The target is an FHA domain-containing protein.

Target sequence: MRRERVPRRLVVGETVWLWSVAHAHTAVRDAEGRRVHPDCRELLTLRRADDRHAQLRLVFRSGDGRYASDGTGADGSVGTRDRDLNLHEPGAVRRLLDEAAARGLLPDAHGVTERDGWPLFDAVAPDPSAPDRAPTTGS

Starting minibinder sequence: NPEMERIIREMKKIVDEVRRRVEDYKQGKISKEELEEVLDYIAKENRNFIKALLDVKDPDYYSQVRDQIDQLKDLGKEVLRLLAQ

Structure prediction before any mutation:
């Protein structure tokens, strides 16, 4: 599987973030020689453009009712049966970044910090069946 | 498990339908705009196929679903290549 590691830009106020998405899995073979991928995961890496040493990596591991797409075509989705985020969309990445900021998870110095991405997903992913939240809008 | 066998049979039909539409494009039977619709359909069904893995415990069924996902991915790559020419 070919991987493209060209970061994209996301402007948040005065801060420019660089972000990229990668897919990872361990390929194993069953007794009949068929390839299986038991640990598919999407990795979203975020860093400020002016800080090459501090990175946040959100890990979206498949399992327990959660899926990670294999990056087919234009669709790099992670999700559950009912809710999805397409990590190829800057809006989805912005929502995850904003939630990480609200939780004090943004990288501040030194190295790569890996975090489970699913708590952030649960907070920001649209839930089309949730009737208890009205949009906050000036219309 | 008759439900899993039905689901896999439906996946095979979807993959076969996509393959026919891609061949139709190569033969000039459908337009580039119609091929773009095929790409959108591939993306939607790839998500559905991957979601089907969420509850699959039997390794043989897992492998069969995986095979359909891989075939659909290959078709999606081919559609992207065709749209780029």
């Amino acid at each position: 599987m070919r991987r493209e590691r060209v970061p994209r830009r996301l402007v948040v106020g005065e801060t420019v973030w660089l972000w990229s998405v990668a897919h990872a899995h361990t390929a194993v073979r069953d007794a009949e020689g068929r390839r299986v991928h038991p640990d598919c995961r999407e990795l979203l890496t975020l860093r400020r453009a002016d800080d090459r040493h501090a990175q946040l990596r959100l890990v979206f591991r498949s399992g327990d009712g959660r899926y990670a797409s294999d990056g087919t075509g234009a669709d790099g989705s992670v999700g559950t049966r009912d809710r999805d985020l397409n990590l190829h969309e800057p809006g989805a990445v912005r929502r995850l970044l904003d939630e990480a900021a609200a939780r004090g998870l943004l990288p501040d110095a030194h190295g790569v910090t890996e975090r489970d991405g699913w708590p952030l997903f649960d907070a920001v992913a649209p839930d089309p069946s949730a009737p208890d939240r009205a949009p906050t809008t000036g219309s | 498990n008759p439900e899993m066998e039905r689901i896999i049979r439906e996946m095979k039909k979807i993959v076969d339908e996509v393959r026919r539409r891609v061949e139709d494009y190569k033969q000039g039977k459908i337009s580039k705009e119609e091929l773009e619709e095929v790409l959108d359909y591939i993306a939607k069904e790839n998500r559905n196929f991957i979601k089907a893995l969420l509850d699959v415990k039997d390794p043989d069924y897992y492998s069969q679903v995986r095979d359909q996902i891989d075939q659909l991915k290959d078709l999606g790559k081919e559609v992207l290549r065709l749209l780029a020419q």

All structures here are computed, and each outcome reflects a prediction about the interface rather than a measured affinity.

The first variant combines R66W and D70E in the binder's third helix, and it ranks better than the starting design. Binder R66 forms a salt bridge with target D70, whereas the tryptophan packs against target P38 and C40. Binder D70 lies close to the like-charged target D70, while the glutamate only grazes target R35. Nonpolar packing and relief of repulsion may both help, although their shares cannot be separated. Both substitutions are carried forward.

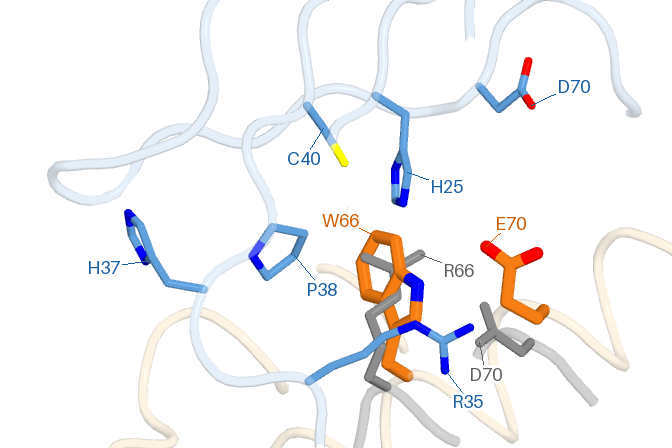
R66W and D70E near target R35, P38, C40 and D70, with old side chains in gray, new ones in orange and target residues in blue. Here and below, any dashes link polar atoms that lie close in one sampled model; the text counts only contacts that most of the models share.

K73R, also in helix 3, is predicted to strengthen binding and is kept. The lysine packs against target D70 and forms a salt bridge with it. The arginine retains only the packing in this model, while binder I42 gains contact with target A74. These contacts do not clearly explain the gain.

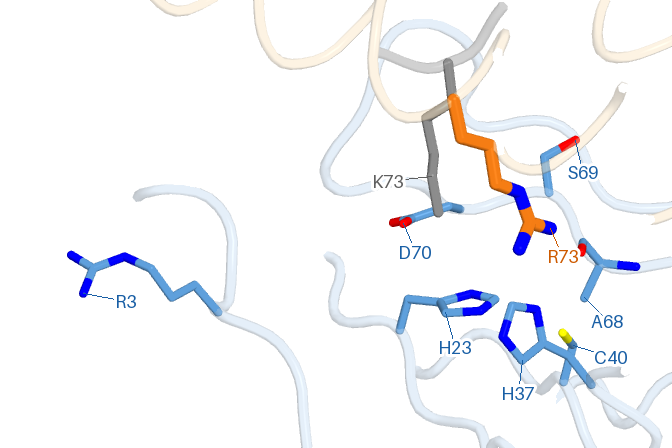
K73R with target A68, S69 and D70.

In helix 2, N46R ranks far worse than the best design so far. The asparagine lightly brushes target S69 and D75. The arginine packs against target T72, but binder L39 and I42 lose target A74, and binder R47 loses its hydrogen bond to target S77. The longer side chain may disturb the fit along this loop, and N46 stays.

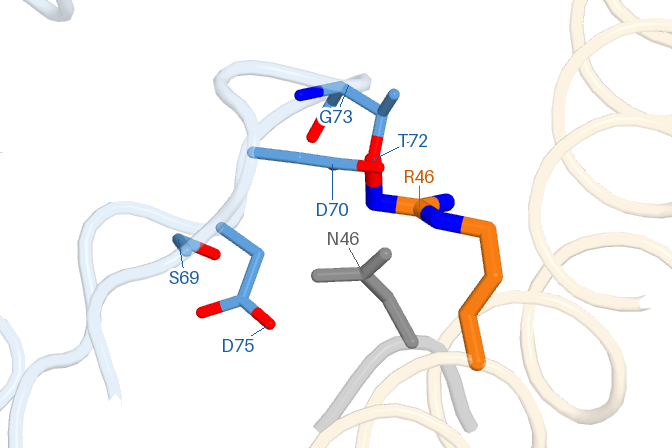
N46R with target S69, T72 and D75.

L54V, further along helix 2, is predicted to weaken binding greatly and is dropped. The leucine rests against target G65 and R81, but with valine the complex cannot be modelled with confidence. Valine is shorter and less favorable in a helix, so it may fail to reach the same surface.

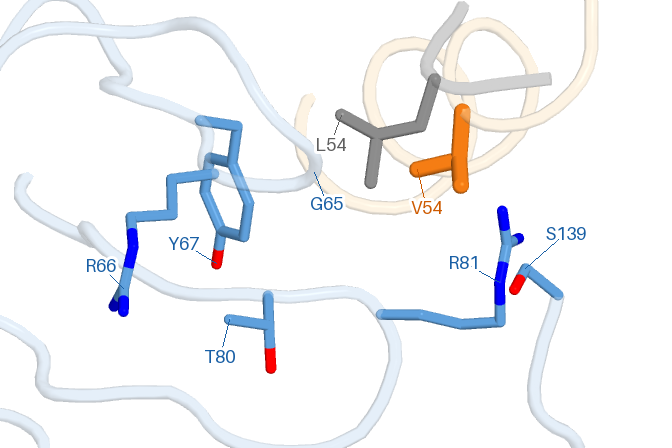
L54V laid onto the earlier design's pose, with target G65, Y67 and R81.

Pairing K51L with W66L ranks far worse, and neither is kept. Binder K51 packs against target Y67 and R81, hydrogen-bonds to the backbone of that arginine and forms a salt bridge with target D84. Binder W66, in the best design so far, covers target V36, H37 and C40. Leucine offers neither the lysine's charge nor the tryptophan's broad face, and either loss could explain why no reliable pose emerges.

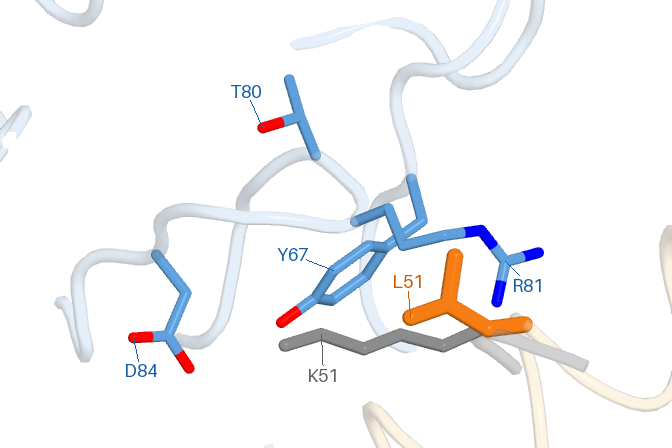
K51L with target Y67, R81 and D84.

A variant with R47L, D55N and R73M also ranks far worse and is discarded. Binder R47 forms a salt bridge with target D75, hydrogen-bonds to target S77 and leans on target Y67. Binder D55 pairs with target R81, and binder R73 lies against target D70. Each substitution removes a charge that faces its opposite. That plausibly explains the uncertain placement of the binder, though no single change can be blamed.

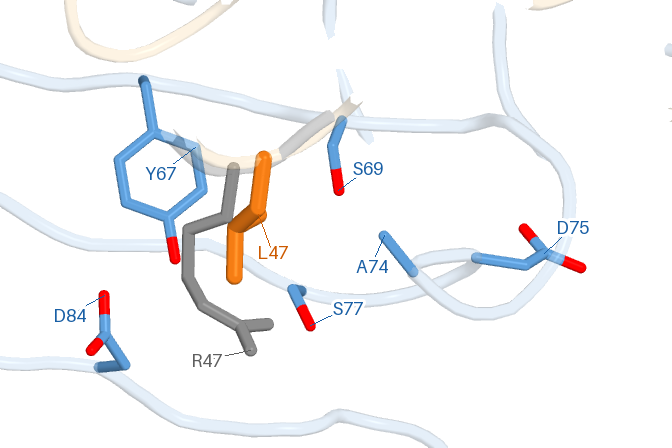
R47L with target Y67, D75 and S77.

With W66E, predicted binding is much weaker and no dependable pose is found. Glutamate replaces the ring system lying on target V36, H37 and C40 with a smaller, charged group that is costly to bury. The result suggests that this patch needs a broad, largely nonpolar partner, and the tryptophan stays.

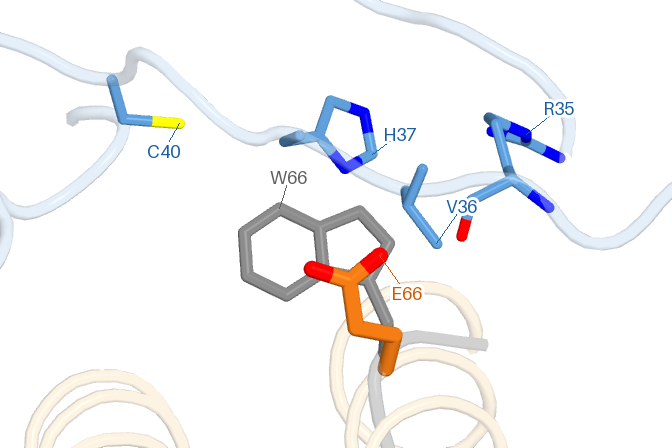
W66E with target V36, H37 and C40.

W66Y ranks far worse than the best design so far and is set aside. The tyrosine gives up the tryptophan's packing on target V36, H37 and C40 and only skims target R35 and D70. Binder L54 gains contacts, but binder L39, I42 and A43 lose target A74. An aromatic ring is apparently not enough, and the size and shape of tryptophan seem to matter.

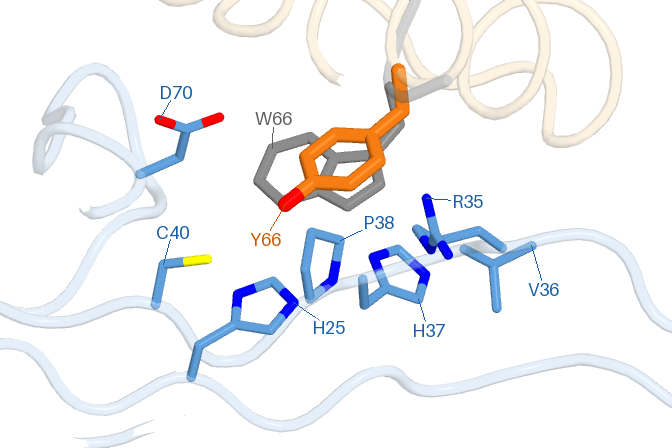
W66Y with target R35, V36, H37, C40 and D70.

Together, R47F and L54F are predicted to weaken binding sharply, and both are dropped. The model gives no trustworthy arrangement of the two proteins. Phenylalanine cannot reproduce the polar bonds of binder R47 to target D75 and S77, and it may be too bulky where binder L54 meets target G65 and R81. Either could be responsible.

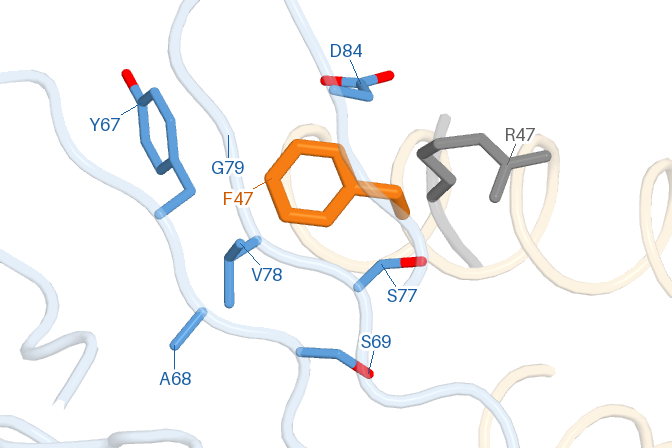
R47F with target Y67, S69 and S77.

S63Y, in helix 3, ranks worse. The serine touches target R34, and the tyrosine extends that packing to target V36. Elsewhere, binder R47 loses target Y67 and its hydrogen bond to target S77, while binder I42 loses target A74. The larger side chain may gain local contact at the expense of the overall fit, so S63 remains.

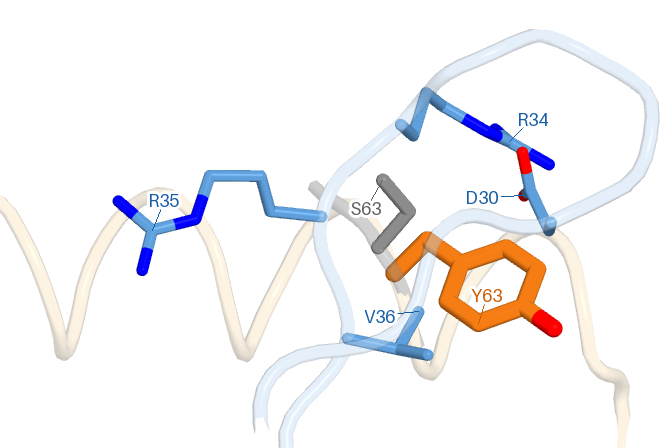
S63Y with target R34 and V36.

The combination of K51R and K77H ranks far worse and is not retained. Binder K51 engages target Y67, R81 and D84, while binder K77 forms a salt bridge with target D70 and touches target G73. The variant has no reliable pose. Arginine keeps the charge but changes the geometry, and histidine is shorter and mostly neutral, so either might disrupt a charge pair.

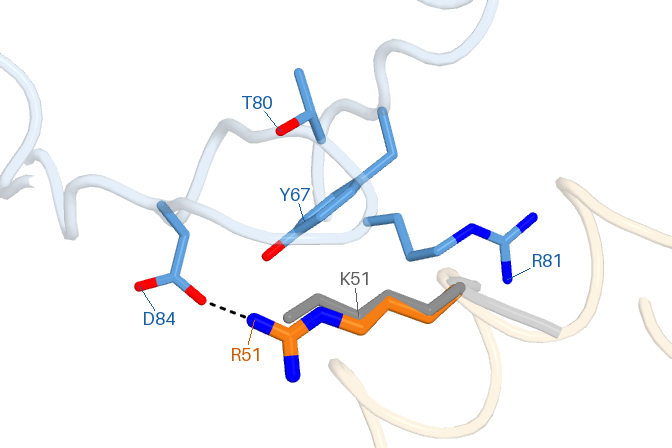
K51R with target Y67, R81 and D84.

I50Y, in helix 2, is predicted to strengthen binding and joins the best design so far. The isoleucine packs against target Y67 and S69, and the tyrosine also covers target A68. Binder N46 gains a hydrogen bond to target D75, while binder R47 trades its hydrogen bond to target S77 for packing and loses target Y67. The flat ring probably covers this stretch of loop more fully.

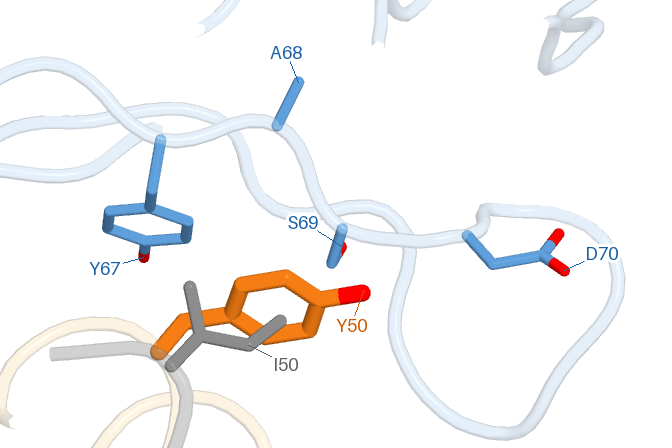
I50Y with target Y67, A68 and S69.

L80E, late in helix 3, leaves the ranking about the same and is not adopted here. The leucine packs against target G73, whereas the glutamate hydrogen-bonds to its backbone. Binder N46 gains a hydrogen bond to the backbone of target D70, but binder L39, I42 and A43 lose target A74. The gains and losses appear to cancel.

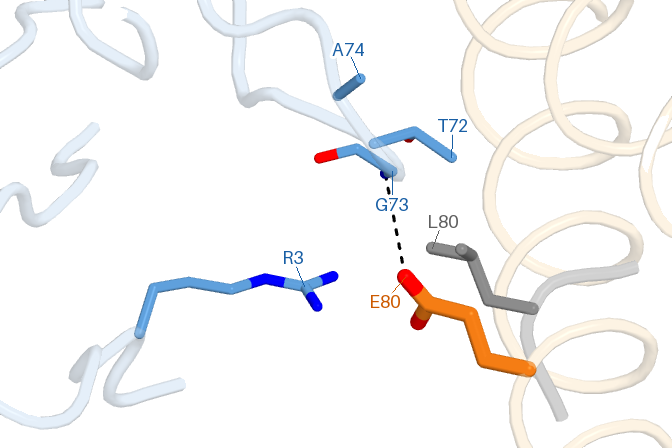
L80E with target T72, G73 and A74.

K32R makes no appreciable difference to the ranking, and the lysine stays. Neither side chain at this helix 2 position holds a steady contact with the target. The packing of binder Y62 and W66 shifts, but little effect is expected from a conservative change outside the interface.

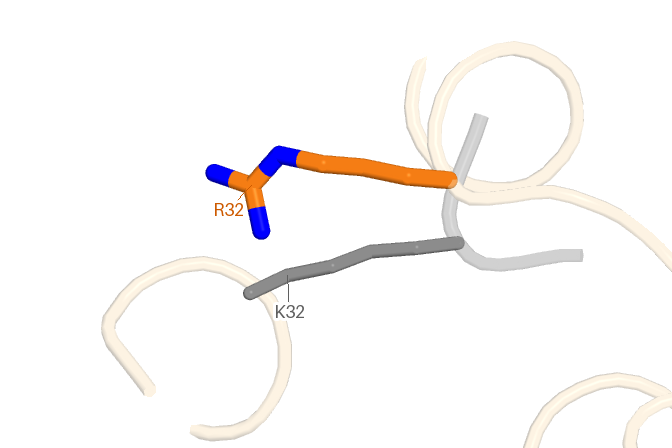
K32R, with no target residue close enough to be drawn.

Combining I42L, D67Q and L80E ranks better, and all three are carried forward. Binder I42 packs against target A74, while the leucine only brushes target T72. Binder D67 has no steady partner, but the glutamine packs against target R34. Binder E80 again replaces packing on target G73 with a hydrogen bond to its backbone, and binder L39 and A43 move from target A74 to G73 and T72. Since L80E alone is neutral, the gain probably involves one or both of the other substitutions.

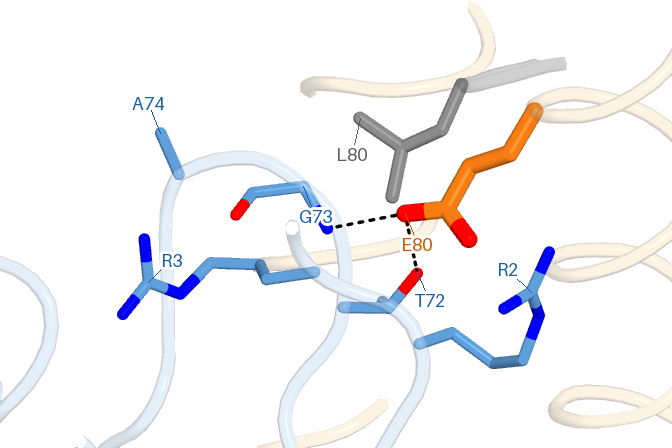
L80E with target T72, G73 and A74.

R47Y, L54Q and W66Q together are predicted to weaken binding severely, and they are discarded. Binder R47 can no longer form its salt bridge with target D75. Polar glutamines replace binder L54, which by now packs against target G65, R66, Y67, T80 and R81, and binder W66, which covers target V36, H37 and C40. Any of these losses could account for the lack of a credible pose.

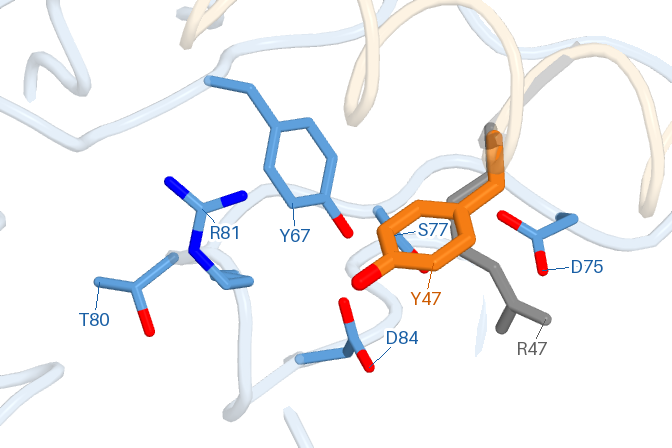
R47Y laid onto the earlier design's pose, with target Y67, D75 and S77.

The best design overall carries I42L, I50Y, R66W, D67Q, D70E, K73R and L80E. It ranks far better than the start, and its interface is predicted with confidence.

Final sequence: NPEMERIIREMKKIVDEVRRRVEDYKQGKISKEELEEVLDYLAKENRNFYKALLDVKDPDYYSQVWQQIEQLRDLGKEVERLLAQ

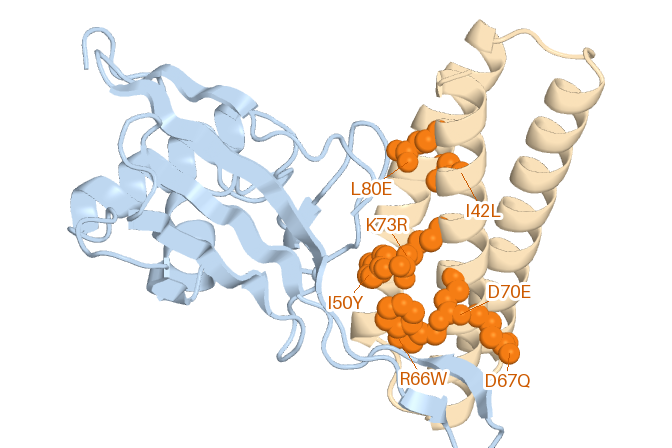
The final complex, with the target in pale blue, the binder in pale orange and side chains that differ from the start as orange spheres.

For this target, the predictions favor nonpolar packing flanked by complementary charges. The clearest packing preferences on the binder are tryptophan at 66 against target V36, H37 and C40, leucine at 54 between target G65 and R81, and tyrosine at 50 along target A68 to D70. In the final model, binder R47, K51, D55 and R73 form salt bridges with target D75, D84, R81 and D70, respectively. These charges seem worth preserving, although the evidence for the first three comes from combined substitutions.

The predictions disfavor tyrosine or glutamate at binder position 66 and valine at 54. They also favor modest, polar side chains at binder positions 46 and 63, where arginine and tyrosine, respectively, add local packing but cost contacts elsewhere.